# Mutations in a minibinder against a MerR family regulator

The target is a MerR family transcriptional regulator from Secundilactobacillus.

Target sequence: MNTEEHDAFATFSKKVNWHLGIGDVSAATGVSQSQLRYWEQKGYISSEKVNGQNRKYSYETLIRVFMINNYIQQGFTLGAAEKKAAAHRETMELLKRSMVDRFQGISKIDGYPAINLGFVDDQQTEILYLVVKEDRTDVKIVEQD

Starting binder sequence: MTDKQEYQFFLVQLALEALEKGNKKLARKLLEDAVKAPSDEKQFSKQIIKIFKKYRKELLKSQ

The predicted pose of the binder on its target:
């Protein structure tokens, strides 16, 4: 990765928060710690040493482990499962990128969960919400004073 | 993103995985859990592990 690509990648990428120990990931996914270490050795997942302590894993890595394991449960070999998880992740990454600037949180509107997708106008006066009801999702634009 | 926004966005991503499996009910439950985000950010990792343990098998099943 040259300097220009590295700078653009760093600007685009969100900070990676390293919250989970290997035992946490194993408990959450059902994938053994020895399998997780092997997958890391193969380069399929990554971790970070935090404060000189045991290695930590991100929430994104948790999703990756879950997806690889899902394909293994479908009968794919580890290598094939990782390739399928990577392809699936590319689609999810597009969704993530499209929402990074917009996603502000989840709150309640009219008693329902509402996804705050941020301002829809250049003057920052109107906020887009997706109000998730039991059988439908409503679009609501709320004026901010 | 704040730590709360990152936690909530992670649950949105998990809800999308549930929707890919055709499980609208689980996806909605995950969004409800995101609304109930803990007030203490130290609890986010614990809550995520609890949610994964609770729904892991359901997230693996196609509907």
């Amino acid at each position: 990765m040259n300097t220009e690509e590295h700078d653009a990648f760093a600007t685009f990428s969100k900070k990676v928060n390293w919250h989970l120990g290997i035992g946490d990931v194993s408990a959450a996914t059902g994938v053994s710690q020895s399998q997780l270490r092997y997958w890391e050795q193969k380069g399929y997942i990554s971790s970070e040493k935090v404060n000189g302590q045991n290695r930590k894993y991100s929430y994104e890595t948790l999703i990756r482990v879950f997806m690889i394991n899902n394909y293994i449960q479908q009968g794919f070999t580890l290598g094939a499962a990782e390739k399928k998880a990577a392809a699936h992740r590319e689609t999810m990454e597009l969704l993530k990128r499209s929402m990074v600037d917009r996603f502000q949180g989840i709150s309640k509107i009219d008693g329902y969960p509402a996804i705050n997708l941020g301002f829809v106008d250049d003057q920052q006066t109107e906020i887009l919400y997706l109000v998730v009801k039991e059988d439908r999702t409503d679009v609501k634009i709320v004026e901010q004073d | 993103m704040t730590d709360k926004q990152e936690y909530q966005f992670f649950l949105v991503q998990l809800a999308l995985e549930a929707l890919e499996k055709g499980n609208k009910k689980l996806a909605r439950k995950l969004l409800e859990d995101a609304v109930k985000a803990p007030s203490d950010e130290k609890q986010f990792s614990k809550q995520i592990i609890k949610i994964f343990k609770k729904y892991r098998k359901e997230l693996l099943k196609s509907q």

All structures and mutational effects described here are computational predictions, not measurements.

## R28Y

According to the prediction, the R28Y variant binds about as well as the starting design, which remains the template (the best design so far). In binder helix 2, tyrosine gives up arginine's hydrogen bond to the backbone of target K133 and lies against target P113, K133 and E134. The added ring contact may offset the lost bond.

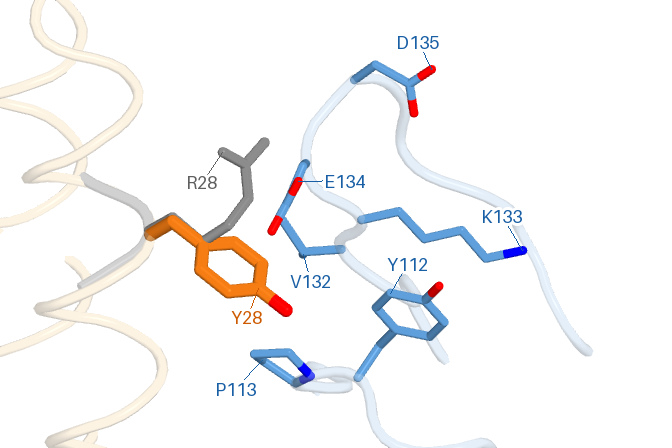
Binder mutation R28Y, with the old side chain in gray, the new one in orange, and target residues including P113, K133 and E134 in blue. Only one of the repeated predictions is pictured each time, with dashes for its possible hydrogen bonds; the text goes by what most predictions agree on, which may be fewer bonds.

## Q8M/K21L/L59Y

The modelled interface after Q8M/K21L/L59Y is plausibly less stable, and the template stands. In helix 1, methionine cannot reproduce the side-chain hydrogen bond from binder Q8 to the backbone of target I106, and it loses target F103 and G105. Binder L21 gains target F66, M67 and N70, and binder Y59 adds N70, but binder L60 leaves that patch. These losses may outweigh the gains.

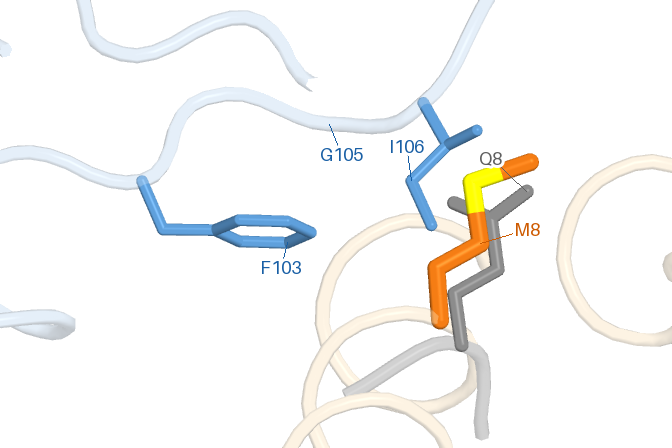
Binder mutation Q8M beside target F103, G105 and I106.

## D3T/A34L/F44L

With D3T/A34L/F44L in place, the target is predicted to be engaged far worse than by the template, which is retained. Originally, binder A34 rests against target I106, while binder D3 and F44 only graze target N17 and Y59, respectively. Leucine might crowd I106, but the variant cannot be placed reliably on the target, so the cause is unresolved.

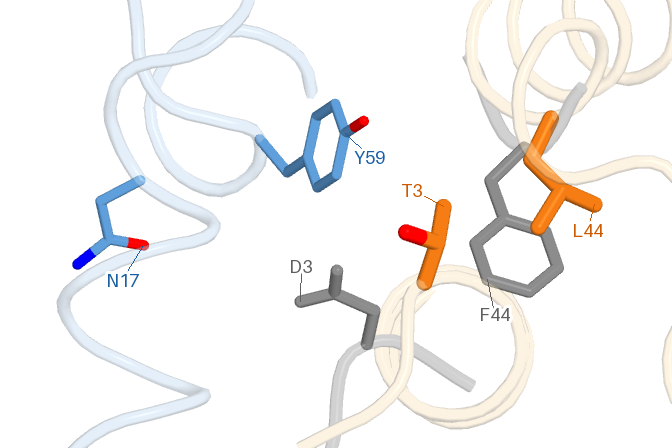
Binder mutations D3T/F44L with target N17 and Y59.

## F9Y/I49N/L60D

With F9Y/I49N/L60D, the computed association seems to deteriorate sharply, and the mutations are discarded. In the template, binder F9 meets target M99 and F103, binder I49 meets target L20 and D24, and binder L60 meets target F66 and N70. Each mutation adds polarity, which may be costly to bury, although no dependable model of the complex supports this inference.

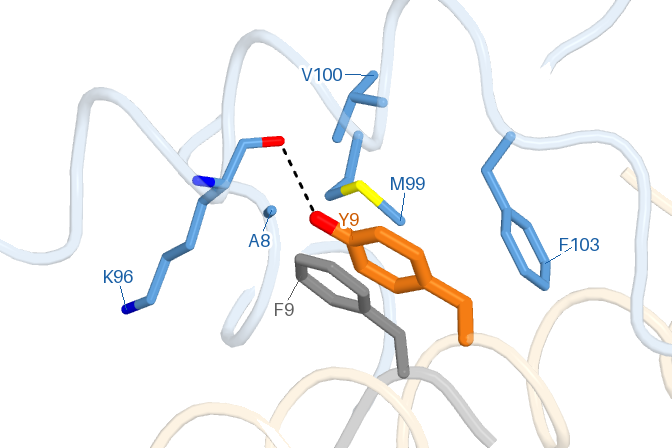
Binder mutation F9Y near target K96, M99 and F103.

## Q13M/R28N/L60T

The Q13M/R28N/L60T variant is predicted to bind worse than the template and is set aside. It alters binder Q13, which touches target I63, and shortens the side chains reaching target K133 and E134 (from binder position 28) and target F66 and N70 (from position 60). Lost reach is a possible cause, but the new contacts are too uncertain to interpret.

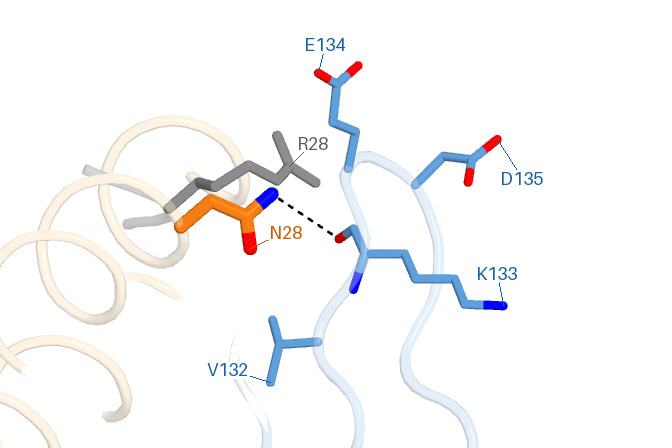
Binder mutation R28N beside target V132, K133, E134 and D135.

## E6D/F10Y

After E6D/F10Y, the predicted interface is plausibly much less stable, so the template is unchanged. In helix 1, binder E6 hydrogen-bonds to target N17, and binder F10 sits against target Y59, L62 and I63. Aspartate may fall short of its partner, or tyrosine's hydroxyl may fit poorly against the hydrophobic patch. Without a reliable bound arrangement, both remain conjectures.

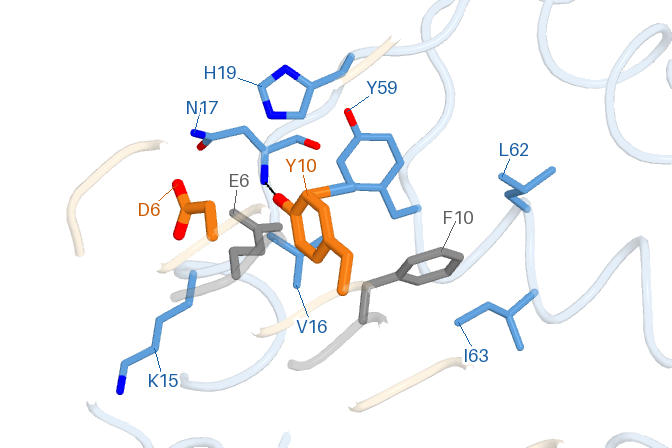
Binder mutations E6D/F10Y near target N17, Y59, L62 and I63.

## I49V

With I49V in place, the target is expected to be engaged better, and this variant becomes the template. The smaller side chain in helix 3 keeps target D24 and exchanges target L20 for A28. Elsewhere, binder Q13 gains target K96, and binder L31 replaces V12 against target I106. Removing one methyl group may let the helix settle more comfortably while preserving a nonpolar contact.

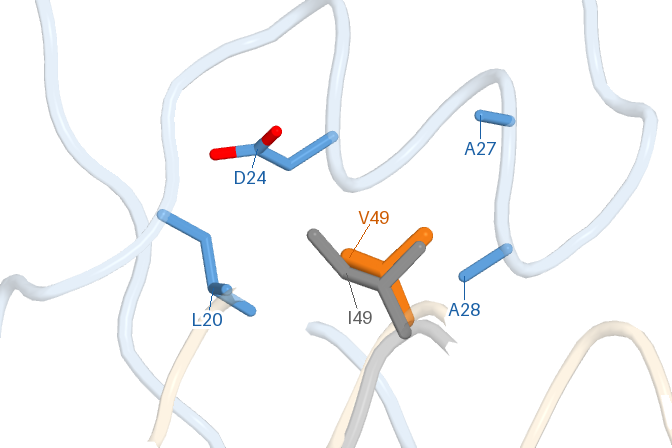
Binder mutation I49V with target L20, D24, A27 and A28.

## E6F/F9A

With E6F/F9A, the modelled association seems to weaken greatly, and neither mutation is kept. A bulky ring replaces binder E6 beside polar target N17, while binder position 9 loses the ring that covered target M99 and F103. Either change could be damaging, but the trial yields no trustworthy complex and does not separate them.

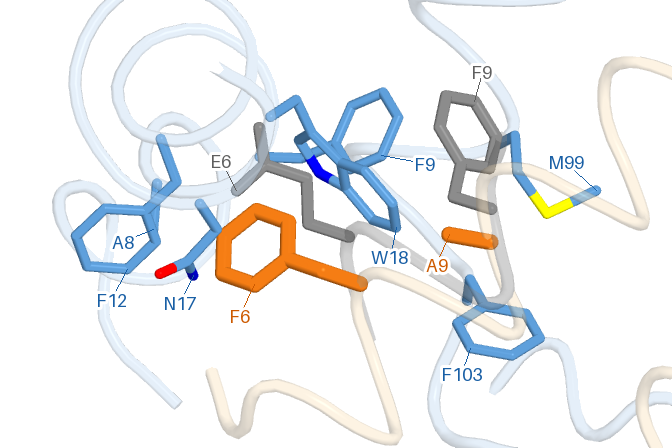
Binder mutations E6F/F9A among target residues including N17, W18, M99 and F103.

## F10A/R28Y

According to the prediction, the F10A/R28Y variant binds better than the template, which it replaces. Binder A10 keeps target Y59 but releases I63, and binder Y7 now reaches Y59 too. Binder Y28 trades arginine's hydrogen bond, here to the backbone of target V132, for packing across target P113, K133 and E134. Since R28Y alone made little difference earlier, relief of crowding at position 10 is the likelier explanation.

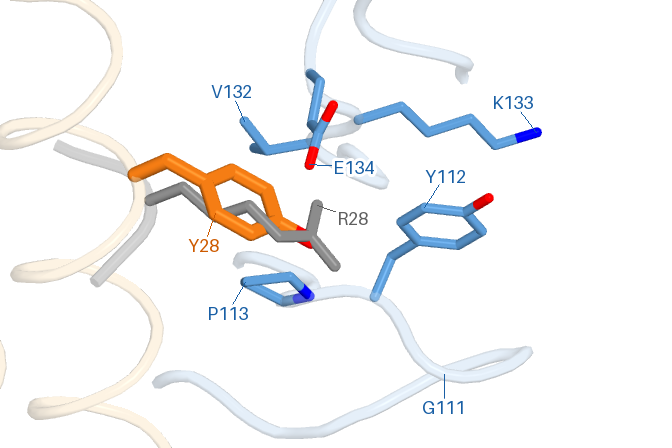
Binder mutation R28Y near target Y112, P113, V132, K133 and E134.

## L60Q

The computed interface after L60Q is plausibly as stable as before, and the template keeps leucine. Near the end of helix 3, binder L60 contacts target F66 and N70, whereas glutamine only skims target N69, N70 and Q73. This packing may be dispensable, or compensated by new contacts from binder L31 and A34 to target I106.

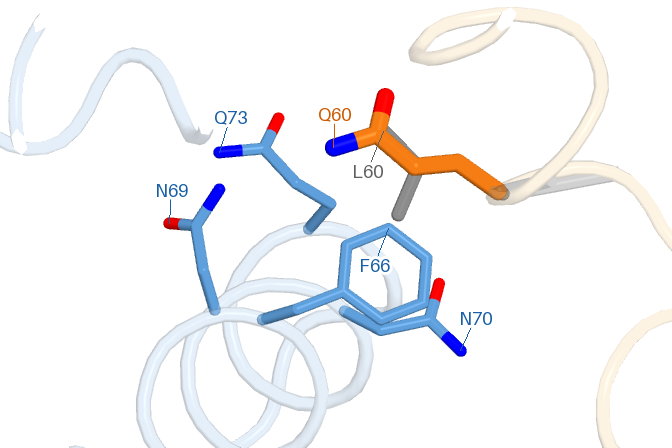
Binder mutation L60Q with target F66, N69, N70 and Q73.

## L16V

With L16V in place, predicted engagement of the target roughly matches that of the template, which stays. Binder L16 in helix 1 only brushes target M92 and L95, and valine brushes M92 alone. So marginal a contact probably leaves little to lose by shortening.

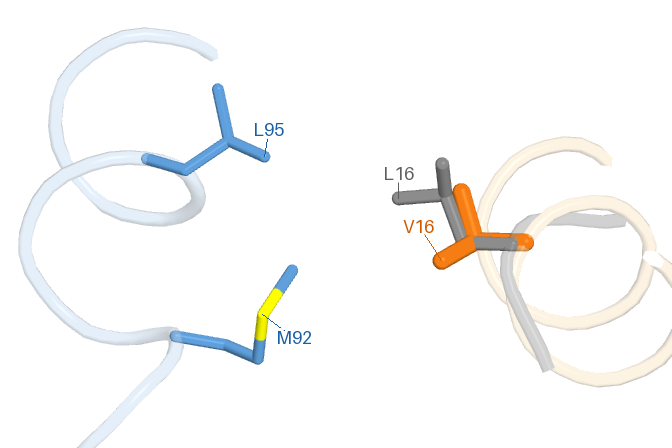
Binder mutation L16V beside target M92 and L95.

## V12L/E17Y/L59F

With V12L/E17Y/L59F, the predicted association seems to improve, and all three mutations enter the template. Binder E17 touched target F66 and M67. Tyrosine keeps both, extends to target N70, Y71 and H88, and hydrogen-bonds to N70, its ring and hydroxyl apparently suiting this mixed aromatic and polar surface. Binder L12 keeps target F103 but loses I106, while binder F59 stays against target F66. Position 17 shows the clearest gain in contacts, though its contribution is not isolated.

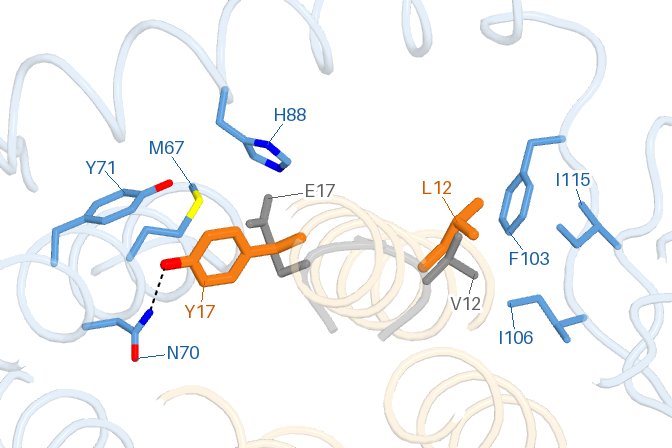
Binder mutations V12L/E17Y near target M67, N70, Y71, H88, F103 and I106.

## A34G/E41G

The A34G/E41G variant is predicted to bind much like the template and is not adopted. Glycine at binder position 34 largely withdraws from target I106, while binder E32 gains target P113. Binder position 41 has no persistent target contact in either form. Neither original side chain appears essential.

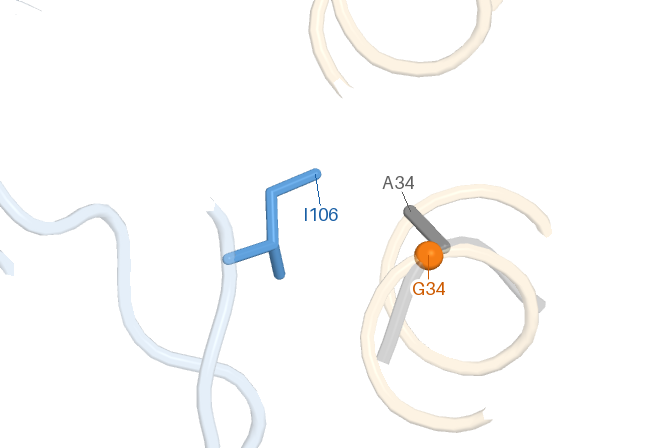
Binder mutation A34G beside target I106.

## Q13E/Y17E/F59L

After Q13E/Y17E/F59L, the modelled interface is plausibly less stable, and the template is retained. Of tyrosine's partners, binder E17 keeps only target M67. Binder E13 loses target I63 but forms a salt bridge with target R89, and binder L59 still meets target F66. Another salt bridge appears between binder E6 and target K96. These charge pairs may be too little to replace the broad aromatic contact.

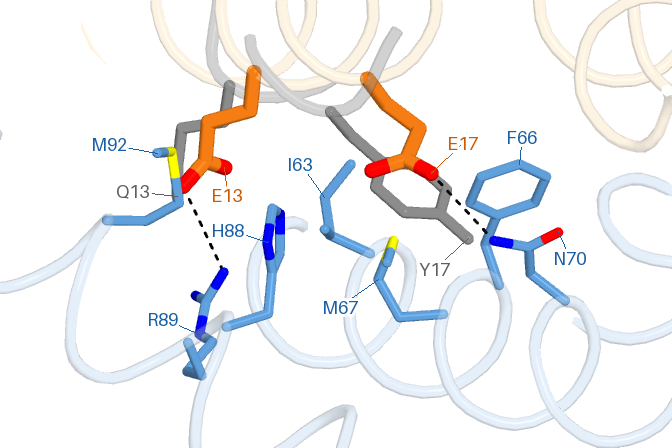
Binder mutations Q13E/Y17E near target I63, M67, N70, H88 and R89.

## A10F

With A10F in place, the target is engaged far worse in the prediction, so alanine stays. The restored ring contacts target Y59, L62 and I63, while binder I48 loses target L62. This single mutation isolates the preference for alanine in this template. Phenylalanine touches more of the target, yet it may obstruct the seating of neighbouring helix 3.

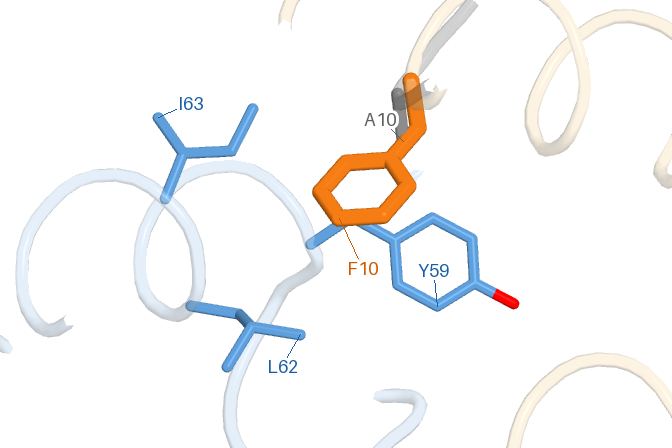
Binder mutation A10F with target Y59, L62 and I63.

## E20Q/F52I

With E20Q/F52I, the computed association seems to deteriorate, and the pair is dropped. Binder Q20 preserves the hydrogen bond to target H88 but not the accompanying packing. In helix 3, binder I52 retains target A28, L62 and F66 but no longer reaches I63. The aromatic ring may fill this hydrophobic site better, although either mutation could be responsible.

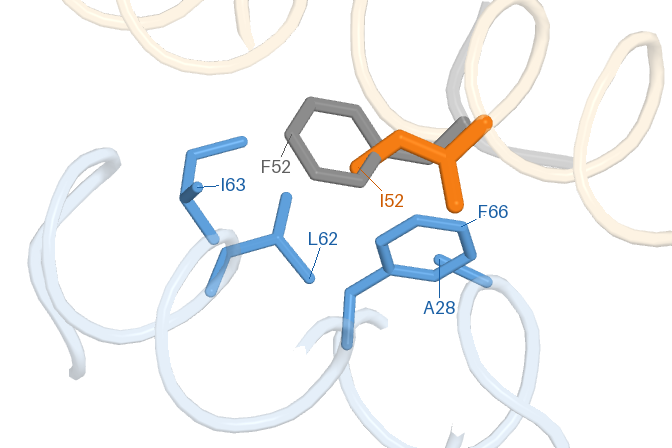
Binder mutation F52I with target A28, L62, I63 and F66.

## F10A/V12L/E17Y/R28Y/I49V/L59F

The best design overall carries F10A/V12L/E17Y/R28Y/I49V/L59F. Its interface is modelled with confidence, and it is predicted to bind far better than the starting design.

Final binder sequence: MTDKQEYQFALLQLALYALEKGNKKLAYKLLEDAVKAPSDEKQFSKQIVKIFKKYRKEFLKSQ

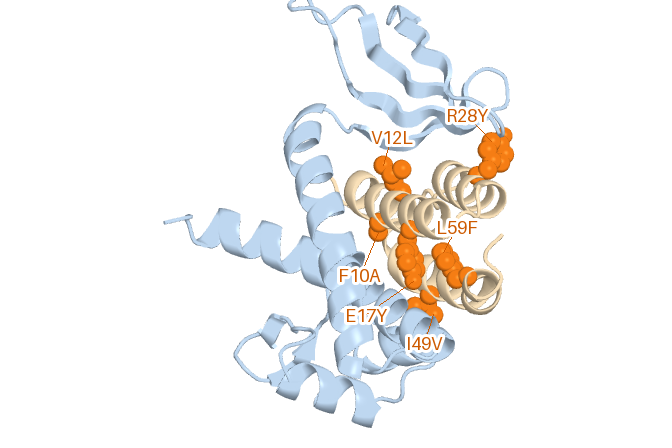
The final complex, with the target in pale blue, the binder in pale orange and side chains that differ from the start as orange spheres.

The predictions favor a binder that covers the target's helical face from Y59 to Y71 with side chains of well-matched size. The firmest evidence supports small nonpolar residues at two binder positions: alanine at 10, facing target Y59, and valine at 49, facing target D24, A27 and A28. Combined mutations suggest aromatic residues at binder positions 17, 52 and perhaps 59, around target F66, with Y17 also hydrogen-bonding to target N70.

Along target F103 to I106, the favored designs keep an aromatic binder F9, an aliphatic residue at 12, and Q8 for its hydrogen bond to the target backbone. Binder positions 16, 28, 34, 41 and 60 tolerate at least some substitution. The predictions argue most clearly against a large ring at position 10 and, more tentatively, against adding polarity at 9 and 49 or trading aromatic packing for salt bridges.